Q: The target is a bacterial protein annotated as a putative ester cyclase: MSLTPESAMHAWFENLWNKGDETTIDTMLHVDGVVHGLPTPDGQPIRGPEAFKPFYRKFRTAFPDMSIEIVHSVTQGDMTLAHCRVKGTHSGDGIGLAATGRPIEFWGFALGRFDNGQLVEGWNCFDFLEMYQQCGVGLNLPPG

The starting design is an 87-residue minibinder: SIKDIKEELLIAFLRLQFRNRPSQFISIEFLKRVIKIIFPGELSDEQIEEIIAILEELANNIDKLSDEEKDELIERIIEIIRRAESS

The two are predicted to dock like this:
């Protein structure tokens, strides 16, 4: 049947990021799903699978080998909180910077509410400032 | 222990929110949700209000507080949770 919230969170990161399978977006992000806390041009949440694809492609282009390990997770009811370790190599141009070849490693949290194995609402708190600093950006980051 | 891991997880989460983040991206509602997920059904409405007041102090003073002062406020949140767990 459907995945539990905990197993759905693991599968989301494993399939989408660790395996690089973009079809995960269509199968695991609910059509009405809302994702908060990721950098977007207008500061608004990402709504639905089609809107998530440009965000995913930007980061996948910049870090084709990006992987996300869940270090600890807590599940209550239909929600899972994951403490995540992100790793990759800045080998592409997808985040507004020319590729630097530098490694990245930073942490964050993802909270997901799941329904029948699909993400219906997500909240992200990742250390993107640290990511950009590791890519060689000084104290002044470009506007989003 | 599982209890110690939950406290360590919350401490790590709150430190990420307040020690390394610009103040304009802090959501009290999100922080409240995280606490309730880690410690479900363990906090009275009064204890939640106490925690919210501390979260608001952190958020409103993020640029004025030292890391040590932020850690002290975070520890006060953990103490409230520990009292709730013991009751």
């Amino acid at each position: 049947m459907s995945l539990t919230p905990e197993s759905a969170m693991h599968a989301w990161f494993e399939n989408l990021w660790n395996k690089g399978d973009e079809t995960t977006i269509d199968t695991m992000l609910h059509v009405d799903g809302v994702v908060h806390g990721l950098p977007t041009p207008d500061g608004q949440p990402i709504r639905g699978p089609e809107a998530f694809k440009p965000f995913y492609r930007k980061f996948r282009t910049a870090f084709p080998d990006m992987s996300i390990e869940i270090v600890h997770s807590v599940t209550q009811g239909d929600m899972t909180l994951a403490h995540c370790r992100v790793k990759g190599t800045h080998s592409g141009d997808g985040i507004g910077l020319a590729a630097t070849g530098r490694p990245i490693e930073f942490w964050g949290f993802a909270l997901g509410r799941f329904d029948n194995g699909q993400l219906v609402e997500g909240w992200n708190c990742f250390d993107f400032l640290e990511m950009y600093q590791q890519c060689g950006v000084g104290l002044n980051l470009p506007p989003g | 222990s599982i209890k110690d891991i939950k406290e360590e997880l919350l401490i790590a989460f709150l430190r990420l929110q307040f020690r390394n983040r610009p103040s304009q991206f802090i959501s009290i509602e999100f922080l409240k949700r995280v606490i309730k997920i880690i410690f479900p059904g363990e906090l009275s409405d009064e204890q939640i209000e106490e925690i919210i007041a501390i979260l608001e102090e952190l958020a409103n003073n993020i640029d004025k507080l030292s890391d040590e002062e932020k850690d002290e406020l975070i520890e006060r949140i953990i103490e409230i949770i520990r009292r709730a767990e013991s009751s």

How does it sit?

A: Every structure and binding change here comes from computation, and none has been measured. Two binder helices lie across the target's sheet. From the first, Leu9, Phe13, Leu16 and Gln17 cover a patch formed by the target's His83, Phe109, Cys125 and Asp127. From the second, Phe30, Arg33, Val34, Ile37 and Ile38 cover its Val74, Gln76, Met79, Leu81, Leu111 and Trp123. Each variant alters the binder and is compared with the parent, the best design so far.

Q: What about Glu8 to Gln, Phe25 to Glu, Lys64 to Glu and Ala84 to Ser? None of the old residues has a steady hold on the target.

A: Predicted binding is greatly reduced, and no reliable pose emerges. The interface contacts don't explain this.

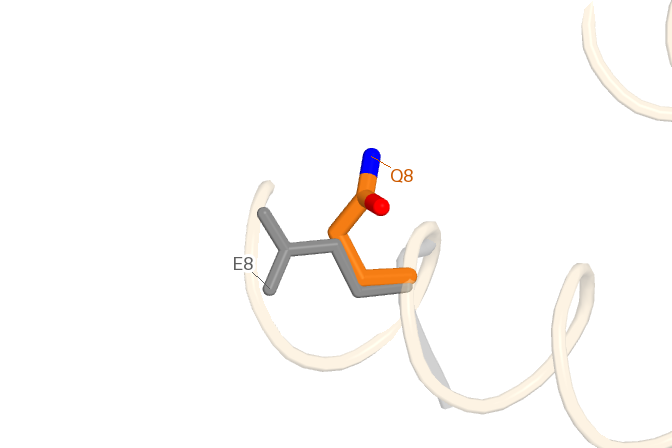
Glu8 to Gln, overlaid on the parent's pose, with old side chain gray and new orange; target residues, blue in these close-ups, are too distant to appear. Throughout, dashed lines are the polar contacts of just the one model drawn; the text goes by what most predictions agree on, which may be fewer bonds.

Q: And Ile5 to Gln with Arg21 to Leu? Ile5 grazes the target's His72, while Arg21, in a loop, rests on its Cys125 and hydrogen-bonds to its Phe126 backbone.

A: The pair is strongly disfavored by the calculation. With no dependable placement for the binder, the cause remains open.

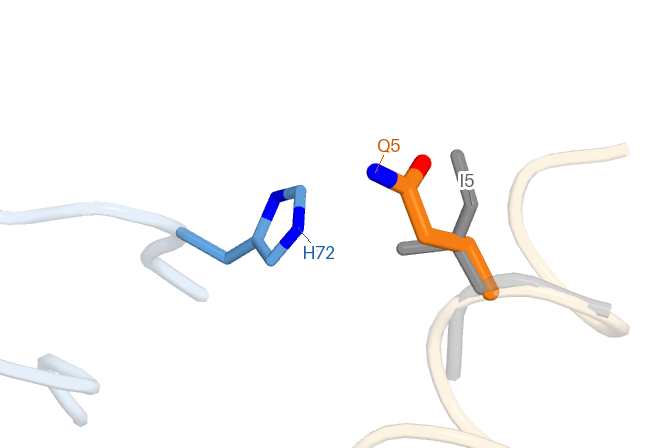
Ile5 to Gln, overlaid on the parent's pose, beside the target's His72.

Q: Suppose Arg21 goes to Lys, Phe13 to Ile, Arg33 to Trp and Pro40 to Thr. The latter three touch the target's Phe109, Trp123 and Gln76, respectively.

A: This ranks far worse and yields no trustworthy complex. Four contact positions change together, so none can be singled out.

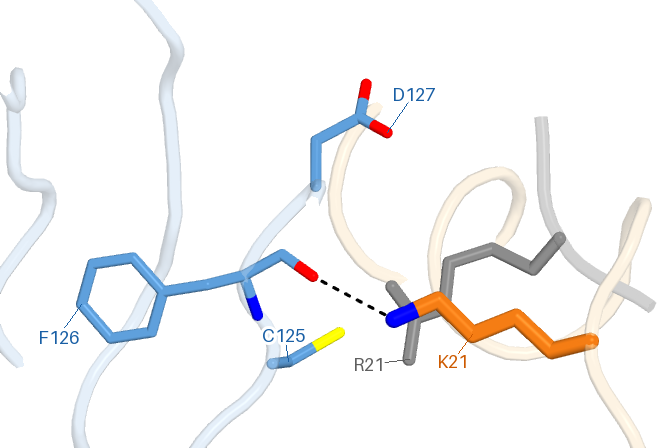
Arg21 to Lys, with the target's Cys125, Phe126 and Asp127.

Q: What of Ile5 to Val and Leu16 to Glu? Ile5 skims the target's His72, and Leu16 lies against its Phe109, Cys125 and Asp127.

A: Predicted affinity is much lower, and the pose is uncertain. Glutamate would put a negative charge against nonpolar side chains and near the target's Asp127, a plausible source of trouble.

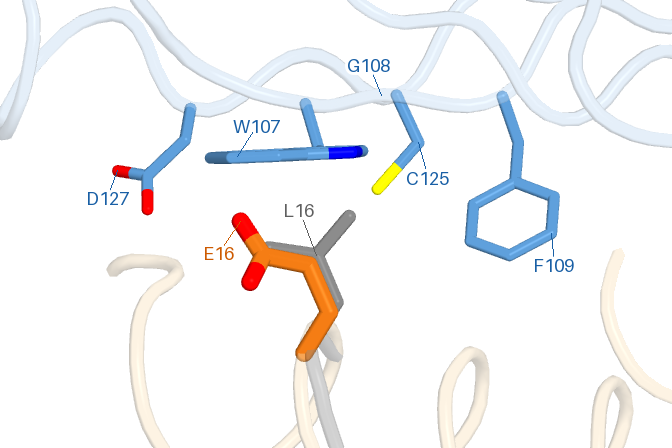
Leu16 to Glu, overlaid on the parent's pose, with target residues including Phe109, Cys125 and Asp127.

Q: Next come Ile5 to Phe, Arg21 to Phe, Ile26 to Glu and Arg33 to Leu. Ile26 has no stable partner; the others meet the target at His72, at Cys125 and Phe126, and at Trp123, respectively.

A: The set is predicted to strengthen binding and becomes the parent. Leu33 packs against the target's Met79 and Leu111, and the binder's Ala12 now reaches its Phe109. The other three new residues make no steady contact, so Arg21's hydrogen bond appears dispensable. Trading a charge for leucine on a greasy patch may help, though that replacement isn't isolated.

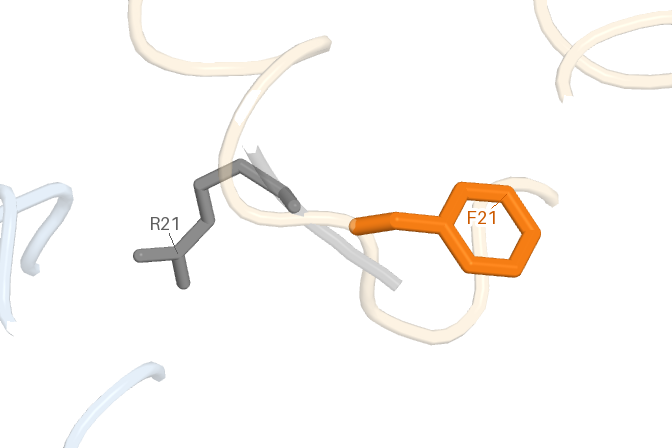
Arg21 to Phe, with the old binder overlaid on the new pose and no target residue near enough to draw.

Q: How about Phe30 to Leu and Ile37 to Pro? Phe30 covers the target's Leu111 and Trp123, and Ile37 its Val74, Gln76, Met79 and Leu111.

A: The variant ranks far worse, without a credible pose. Proline lacks the backbone hydrogen a helix needs and probably distorts the second helix; losing the aromatic ring may also cost packing.

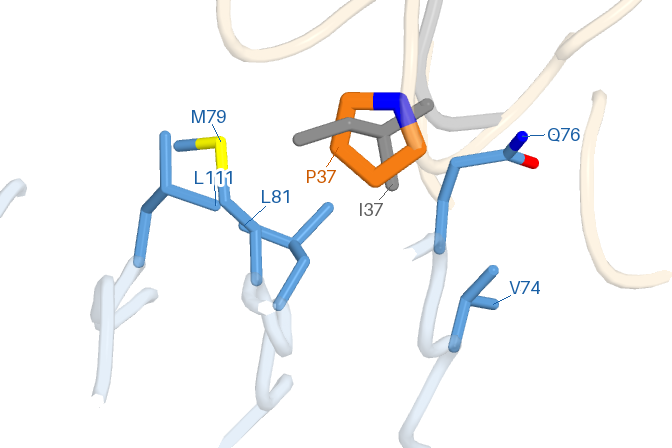
Ile37 to Pro, among the target's Val74, Gln76, Met79, Leu81 and Leu111.

Q: Consider Ala12 to Leu, Leu16 to Ile, Ile38 to Leu and Pro40 to Tyr. On the target, Ala12 touches Phe109; Leu16 touches Gly108, Phe109, Cys125 and Asp127; Ile38 touches Leu81; and Pro40 touches Gln76.

A: They are predicted to weaken binding greatly. Leu38 and Tyr40 keep the same partners, and Leu12 adds the target's His83. Ile16 leaves the target's Gly108 and Phe109, lying instead along Cys125 through Asp127. Branching close to the backbone may suit this spot poorly, and contacts gained elsewhere don't rescue the variant.

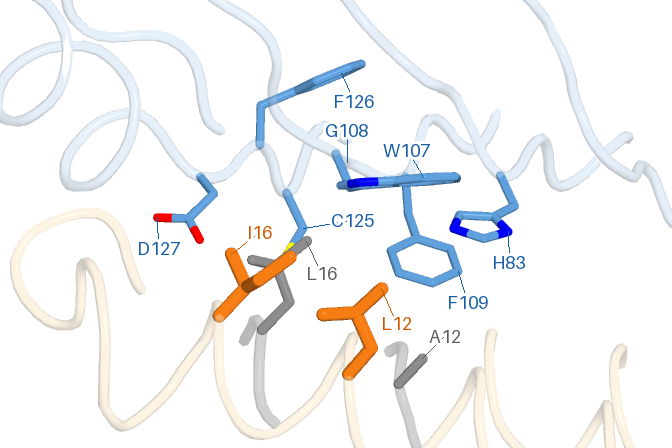
Leu16 to Ile and Ala12 to Leu, with target residues including His83, Phe109 and Cys125.

Q: What happens with Ala12 to Glu and Gln17 to Asn, where the old residues rest on the target's Phe109 and Cys125, respectively?

A: Predicted affinity is higher, and both replacements carry forward. Each keeps its partner, but the binder's Arg19 now forms salt bridges with the target's Asp127 and Glu130. The benefit may be indirect, with the helix settling so that arginine reaches this acidic pair.

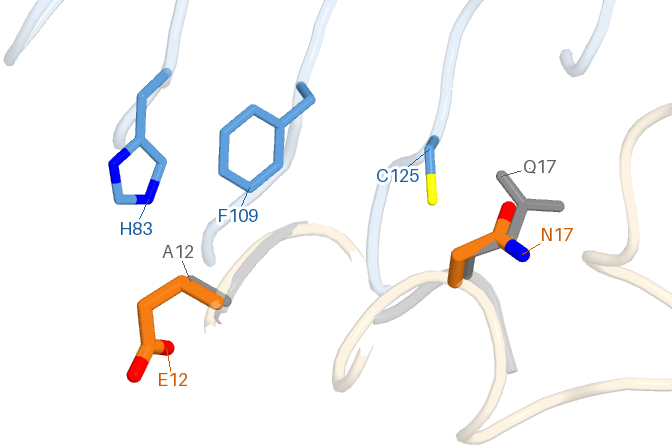
Ala12 to Glu and Gln17 to Asn, with the target's His83, Phe109 and Cys125.

Q: Take Phe5 to Gln, Phe13 to Ala, Leu16 to Met and Asn20 to Ser. In this parent, Phe5 meets the target's His72, Phe13 and Leu16 share its Phe109, and Asn20 hydrogen-bonds to its Asp127 and touches its Leu129.

A: The calculation disfavors the combination. Ala13 still touches the target's Phe109, but Met16 slips off it toward Trp107, and Gln5 finds no partner. Ser20 exchanges the Asp127 bond for one to the target's Phe126 backbone. Thinner packing and that exchange could both contribute.

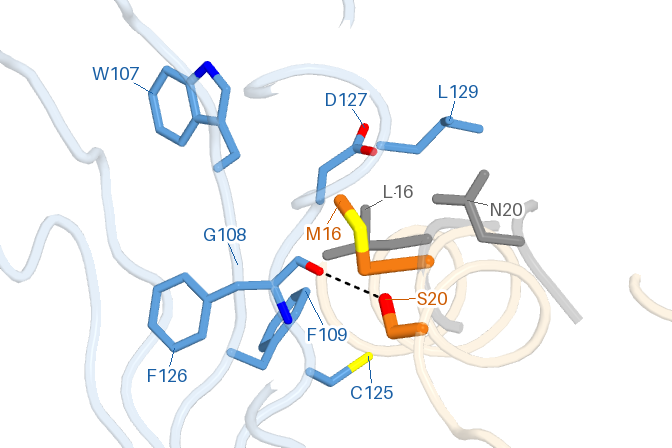
Leu16 to Met and Asn20 to Ser, with target residues including Trp107, Phe109, Phe126 and Asp127.

Q: And Asn20 to Ser alongside Pro22 to Met? Asn20 has that bond to the target's Asp127, while Pro22 sits in a loop without a steady contact.

A: Predicted binding is reduced. Ser20 only brushes the target's Leu129, and Met22 engages nothing. Serine is probably too short to do asparagine's job, although removing proline could also loosen the loop.

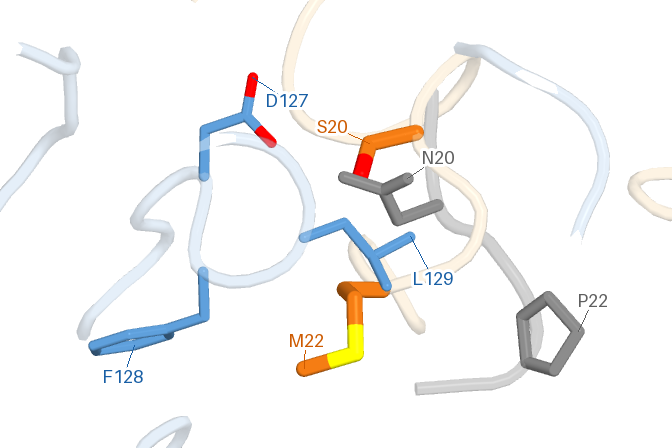
Asn20 to Ser and Pro22 to Met, with the target's Asp127, Phe128 and Leu129.

Q: What about Leu16 to Gln with Arg19 to Lys? Leu16 fills its spot by the target's Phe109 and Cys125, and Arg19 bridges its Asp127 and Glu130.

A: This ranks worse. Gln16 hydrogen-bonds to the target's backbone at Trp107 and Cys125, and Lys19 pairs only with its Asp127. Lysine's single amino group may span two acids less readily than arginine's broad tip.

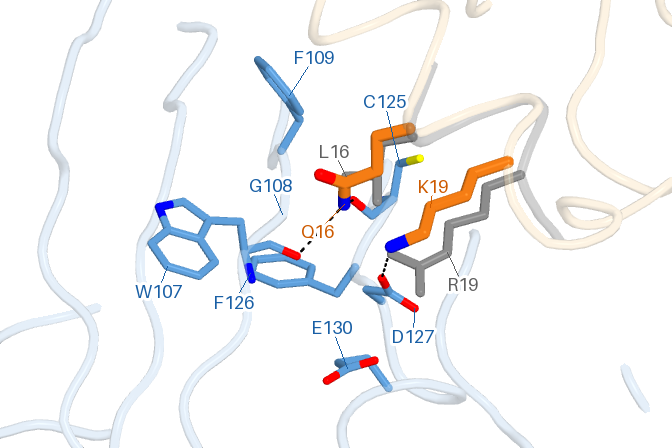
Leu16 to Gln and Arg19 to Lys, with target residues including Trp107, Cys125, Asp127 and Glu130.

Q: How do Leu16 to Glu and Ile37 to Tyr fare? Leu16 lies by the target's Phe109 and Asp127, and Ile37 spans its Val74, Gln76, Met79 and Leu111.

A: Predicted affinity drops sharply. The binder shifts: Glu16 hydrogen-bonds to the target's His83 and touches its Trp107, while Tyr37 retains only its Met79. The binder's Glu12, Asn17 and Arg19 lose packing. The added charge, tyrosine's bulk or both seem incompatible with the parent's fit.

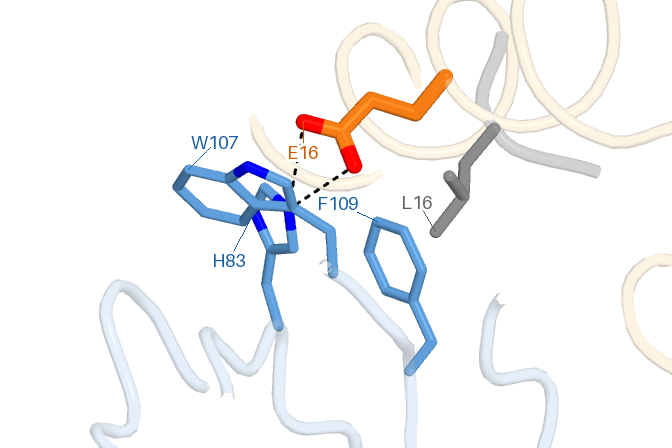
Leu16 to Glu, with the old binder overlaid on the new pose, near the target's His83, Trp107 and Phe109.

Q: Then Phe13 to Arg and Leu33 to Ile? Phe13 leans on the target's Phe109, and Leu33 now reaches its Met79, Leu111 and Trp123.

A: The calculation heavily disfavors them and settles on no convincing pose. A charge on the nonpolar patch is one suspect; isoleucine's different shape and weaker helix preference are another.

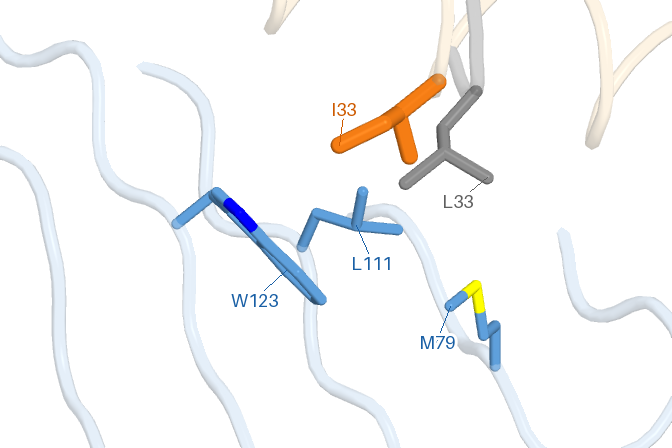
Leu33 to Ile, with the target's Met79, Leu111 and Trp123.

Q: What of Ile37 to Val and Ile38 to Leu? Ile37 has its four partners around the target's Met79, and Ile38 touches only its Leu81.

A: Predicted binding is improved, making this the parent. Val37 gives up the target's Leu111 but keeps Val74, Gln76 and Met79, while Leu38 adds Val74 to Leu81. The neighbors may share the space better. Leu38 also appeared in a much poorer variant, so its value may depend on context. The binder's Glu29 now sits near the target's similarly charged Glu121.

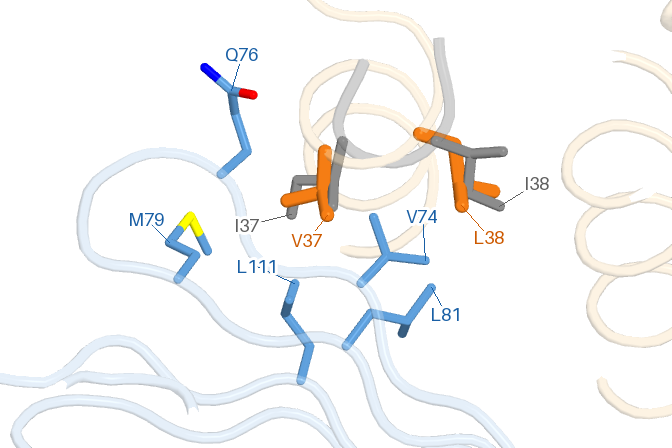
Ile37 to Val and Ile38 to Leu, with the target's Val74, Gln76, Met79, Leu81 and Leu111.

Q: Suppose Glu29, beside that acid, goes to Thr, and Leu16, on the target's Phe109 and Cys125, goes to Gln.

A: Predicted binding is essentially unchanged, and the parent stays. Gln16 keeps both those contacts and hydrogen-bonds to the target's Trp107 and Cys125 backbone. Thr29 grazes its Trp123, and the binder's Arg19 loses the Asp127 salt bridge. Glutamine seems tolerable here, perhaps because its polar groups find partners, though relieved repulsion could mask a cost.

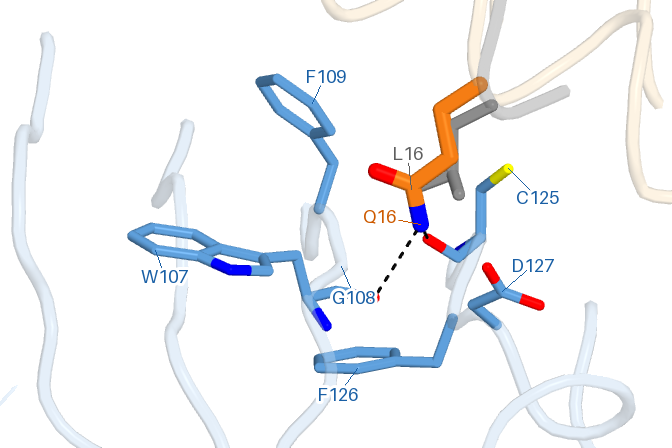
Leu16 to Gln, with target residues including Trp107, Phe109 and Cys125.

Q: And Glu26 to Asp with Val34 to Lys? Glu26 skims the target's His36, Gly37 and Pro45, and Val34 sits on its Leu81.

A: The pair ranks far worse, with no reliable complex. Burying lysine's charge on the hydrophobic sheet is the likelier cause.

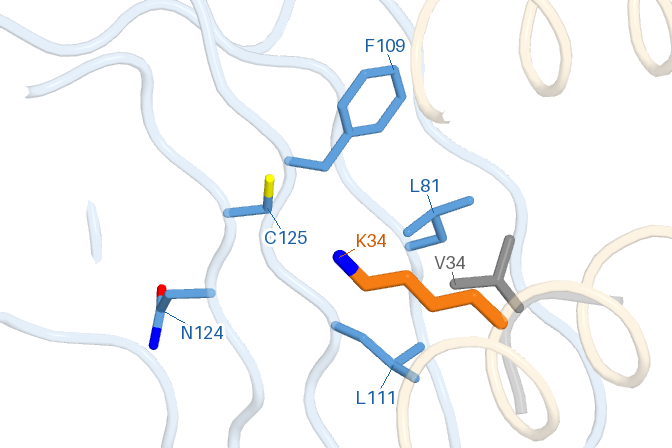
Val34 to Lys, overlaid on the parent's pose, with target residues including Leu81, Phe109 and Leu111.

Q: How about Lys3 to Gln and Phe13 to Val? Lys3 has no steady partner, and Phe13 touches the target's Phe109.

A: Predicted affinity stays about level, so neither is kept. Gln3 remains free and Val13 still reaches the target's Phe109, suggesting that a ring is unnecessary here.

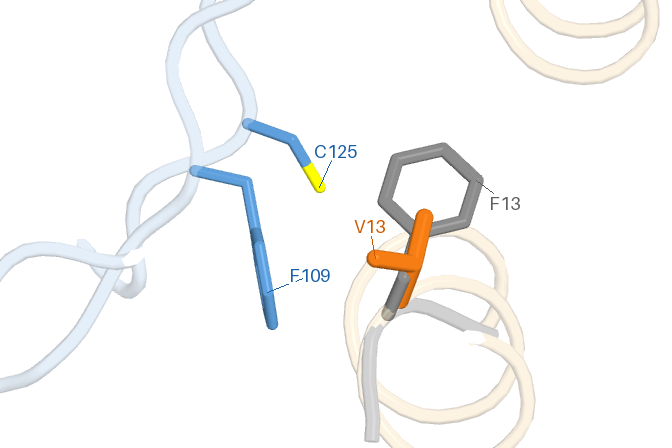
Phe13 to Val, with the target's Phe109 and Cys125.

Q: What about Arg19 to Asp and Asn20 to Leu? Arg19 pairs with the target's Asp127 and Glu130 and hydrogen-bonds to its Gln133; Asn20 hydrogen-bonds to its Asp127 and its Leu129 backbone.

A: They are predicted to weaken binding. Asp19 holds nothing, and Leu20 merely packs against the target's Cys125 and Asp127. Nonpolar contact apparently cannot repay the lost polar network, and aspartate faces like charges.

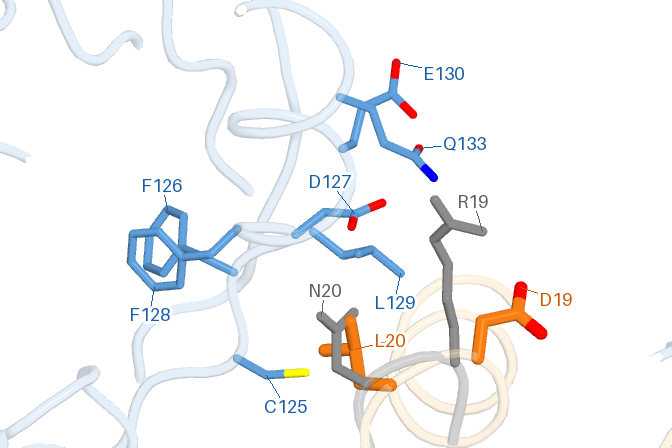
Asn20 to Leu and Arg19 to Asp, with target residues including Asp127, Leu129, Glu130 and Gln133.

Q: Consider Glu12 to Tyr, Phe13 to Trp, Arg19 to Leu and Pro40 to Ala. The first two touch the target's Phe109, Arg19 holds its acidic pair, and Pro40 rests on its Gln76.

A: Predicted binding falls steeply, and the pose is unresolved. Two larger rings may crowd the target's Phe109, while leucine cannot form salt bridges.

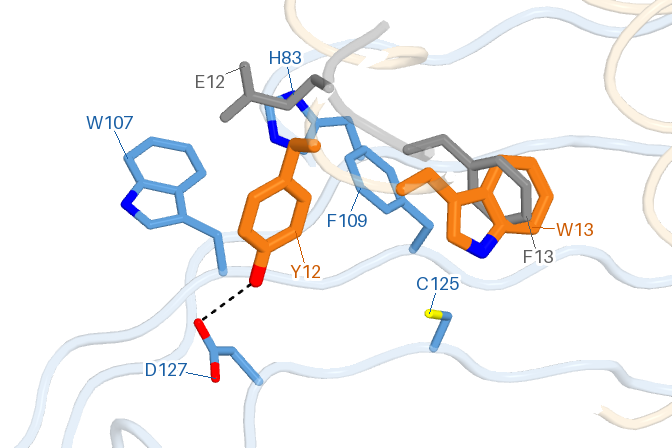
Phe13 to Trp and Glu12 to Tyr, with target residues including His83, Trp107 and Phe109.

Q: Which design is best overall?

A: The parent that gained Val37 and Leu38, which also carries Phe5, Glu12, Asn17, Phe21, Glu26 and Leu33. It ranks far better than the start, with a confidently predicted interface: SIKDFKEELLIEFLRLNFRNFPSQFESIEFLKLVIKVLFPGELSDEQIEEIIAILEELANNIDKLSDEEKDELIERIIEIIRRAESS

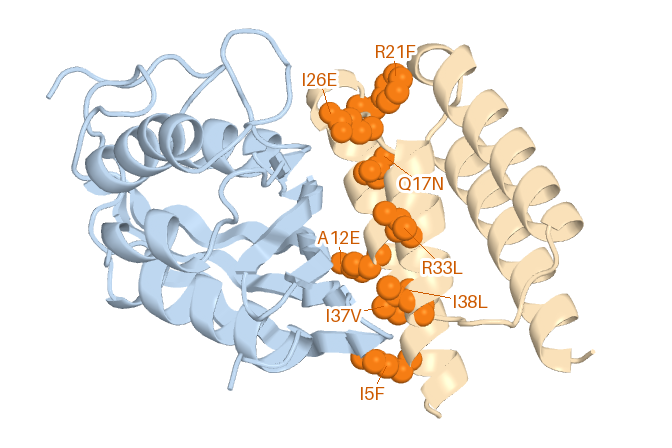
The final complex, with target pale blue, binder pale orange and side chains that differ from the start as orange spheres.

Q: What does this target want from a binder?

A: The predictions favor nonpolar coverage of the sheet with polar contacts at its edge, though replacements came in groups and individual roles are inferred. On the binder's first helix, Leu9, Phe13 and Leu16 cover the target's Phe109, with valine apparently acceptable at 13 and glutamine possible at 16. Arginine at 19 and asparagine at 20 suit the target's Asp127 and Glu130 region, and the pairing of Glu12 with Asn17 may help seat that arginine.

On the second helix, the calculation favors Phe30 and Leu33 over the target's Leu111 and Trp123, and the compact aliphatic Val34, Val37 and Leu38 over its Val74, Met79 and Leu81. The predictions argue against charges at binder positions 13, 16 and 34, larger rings at 12 and 13, proline or tyrosine at 37, and giving up the polar contacts of 19 and 20.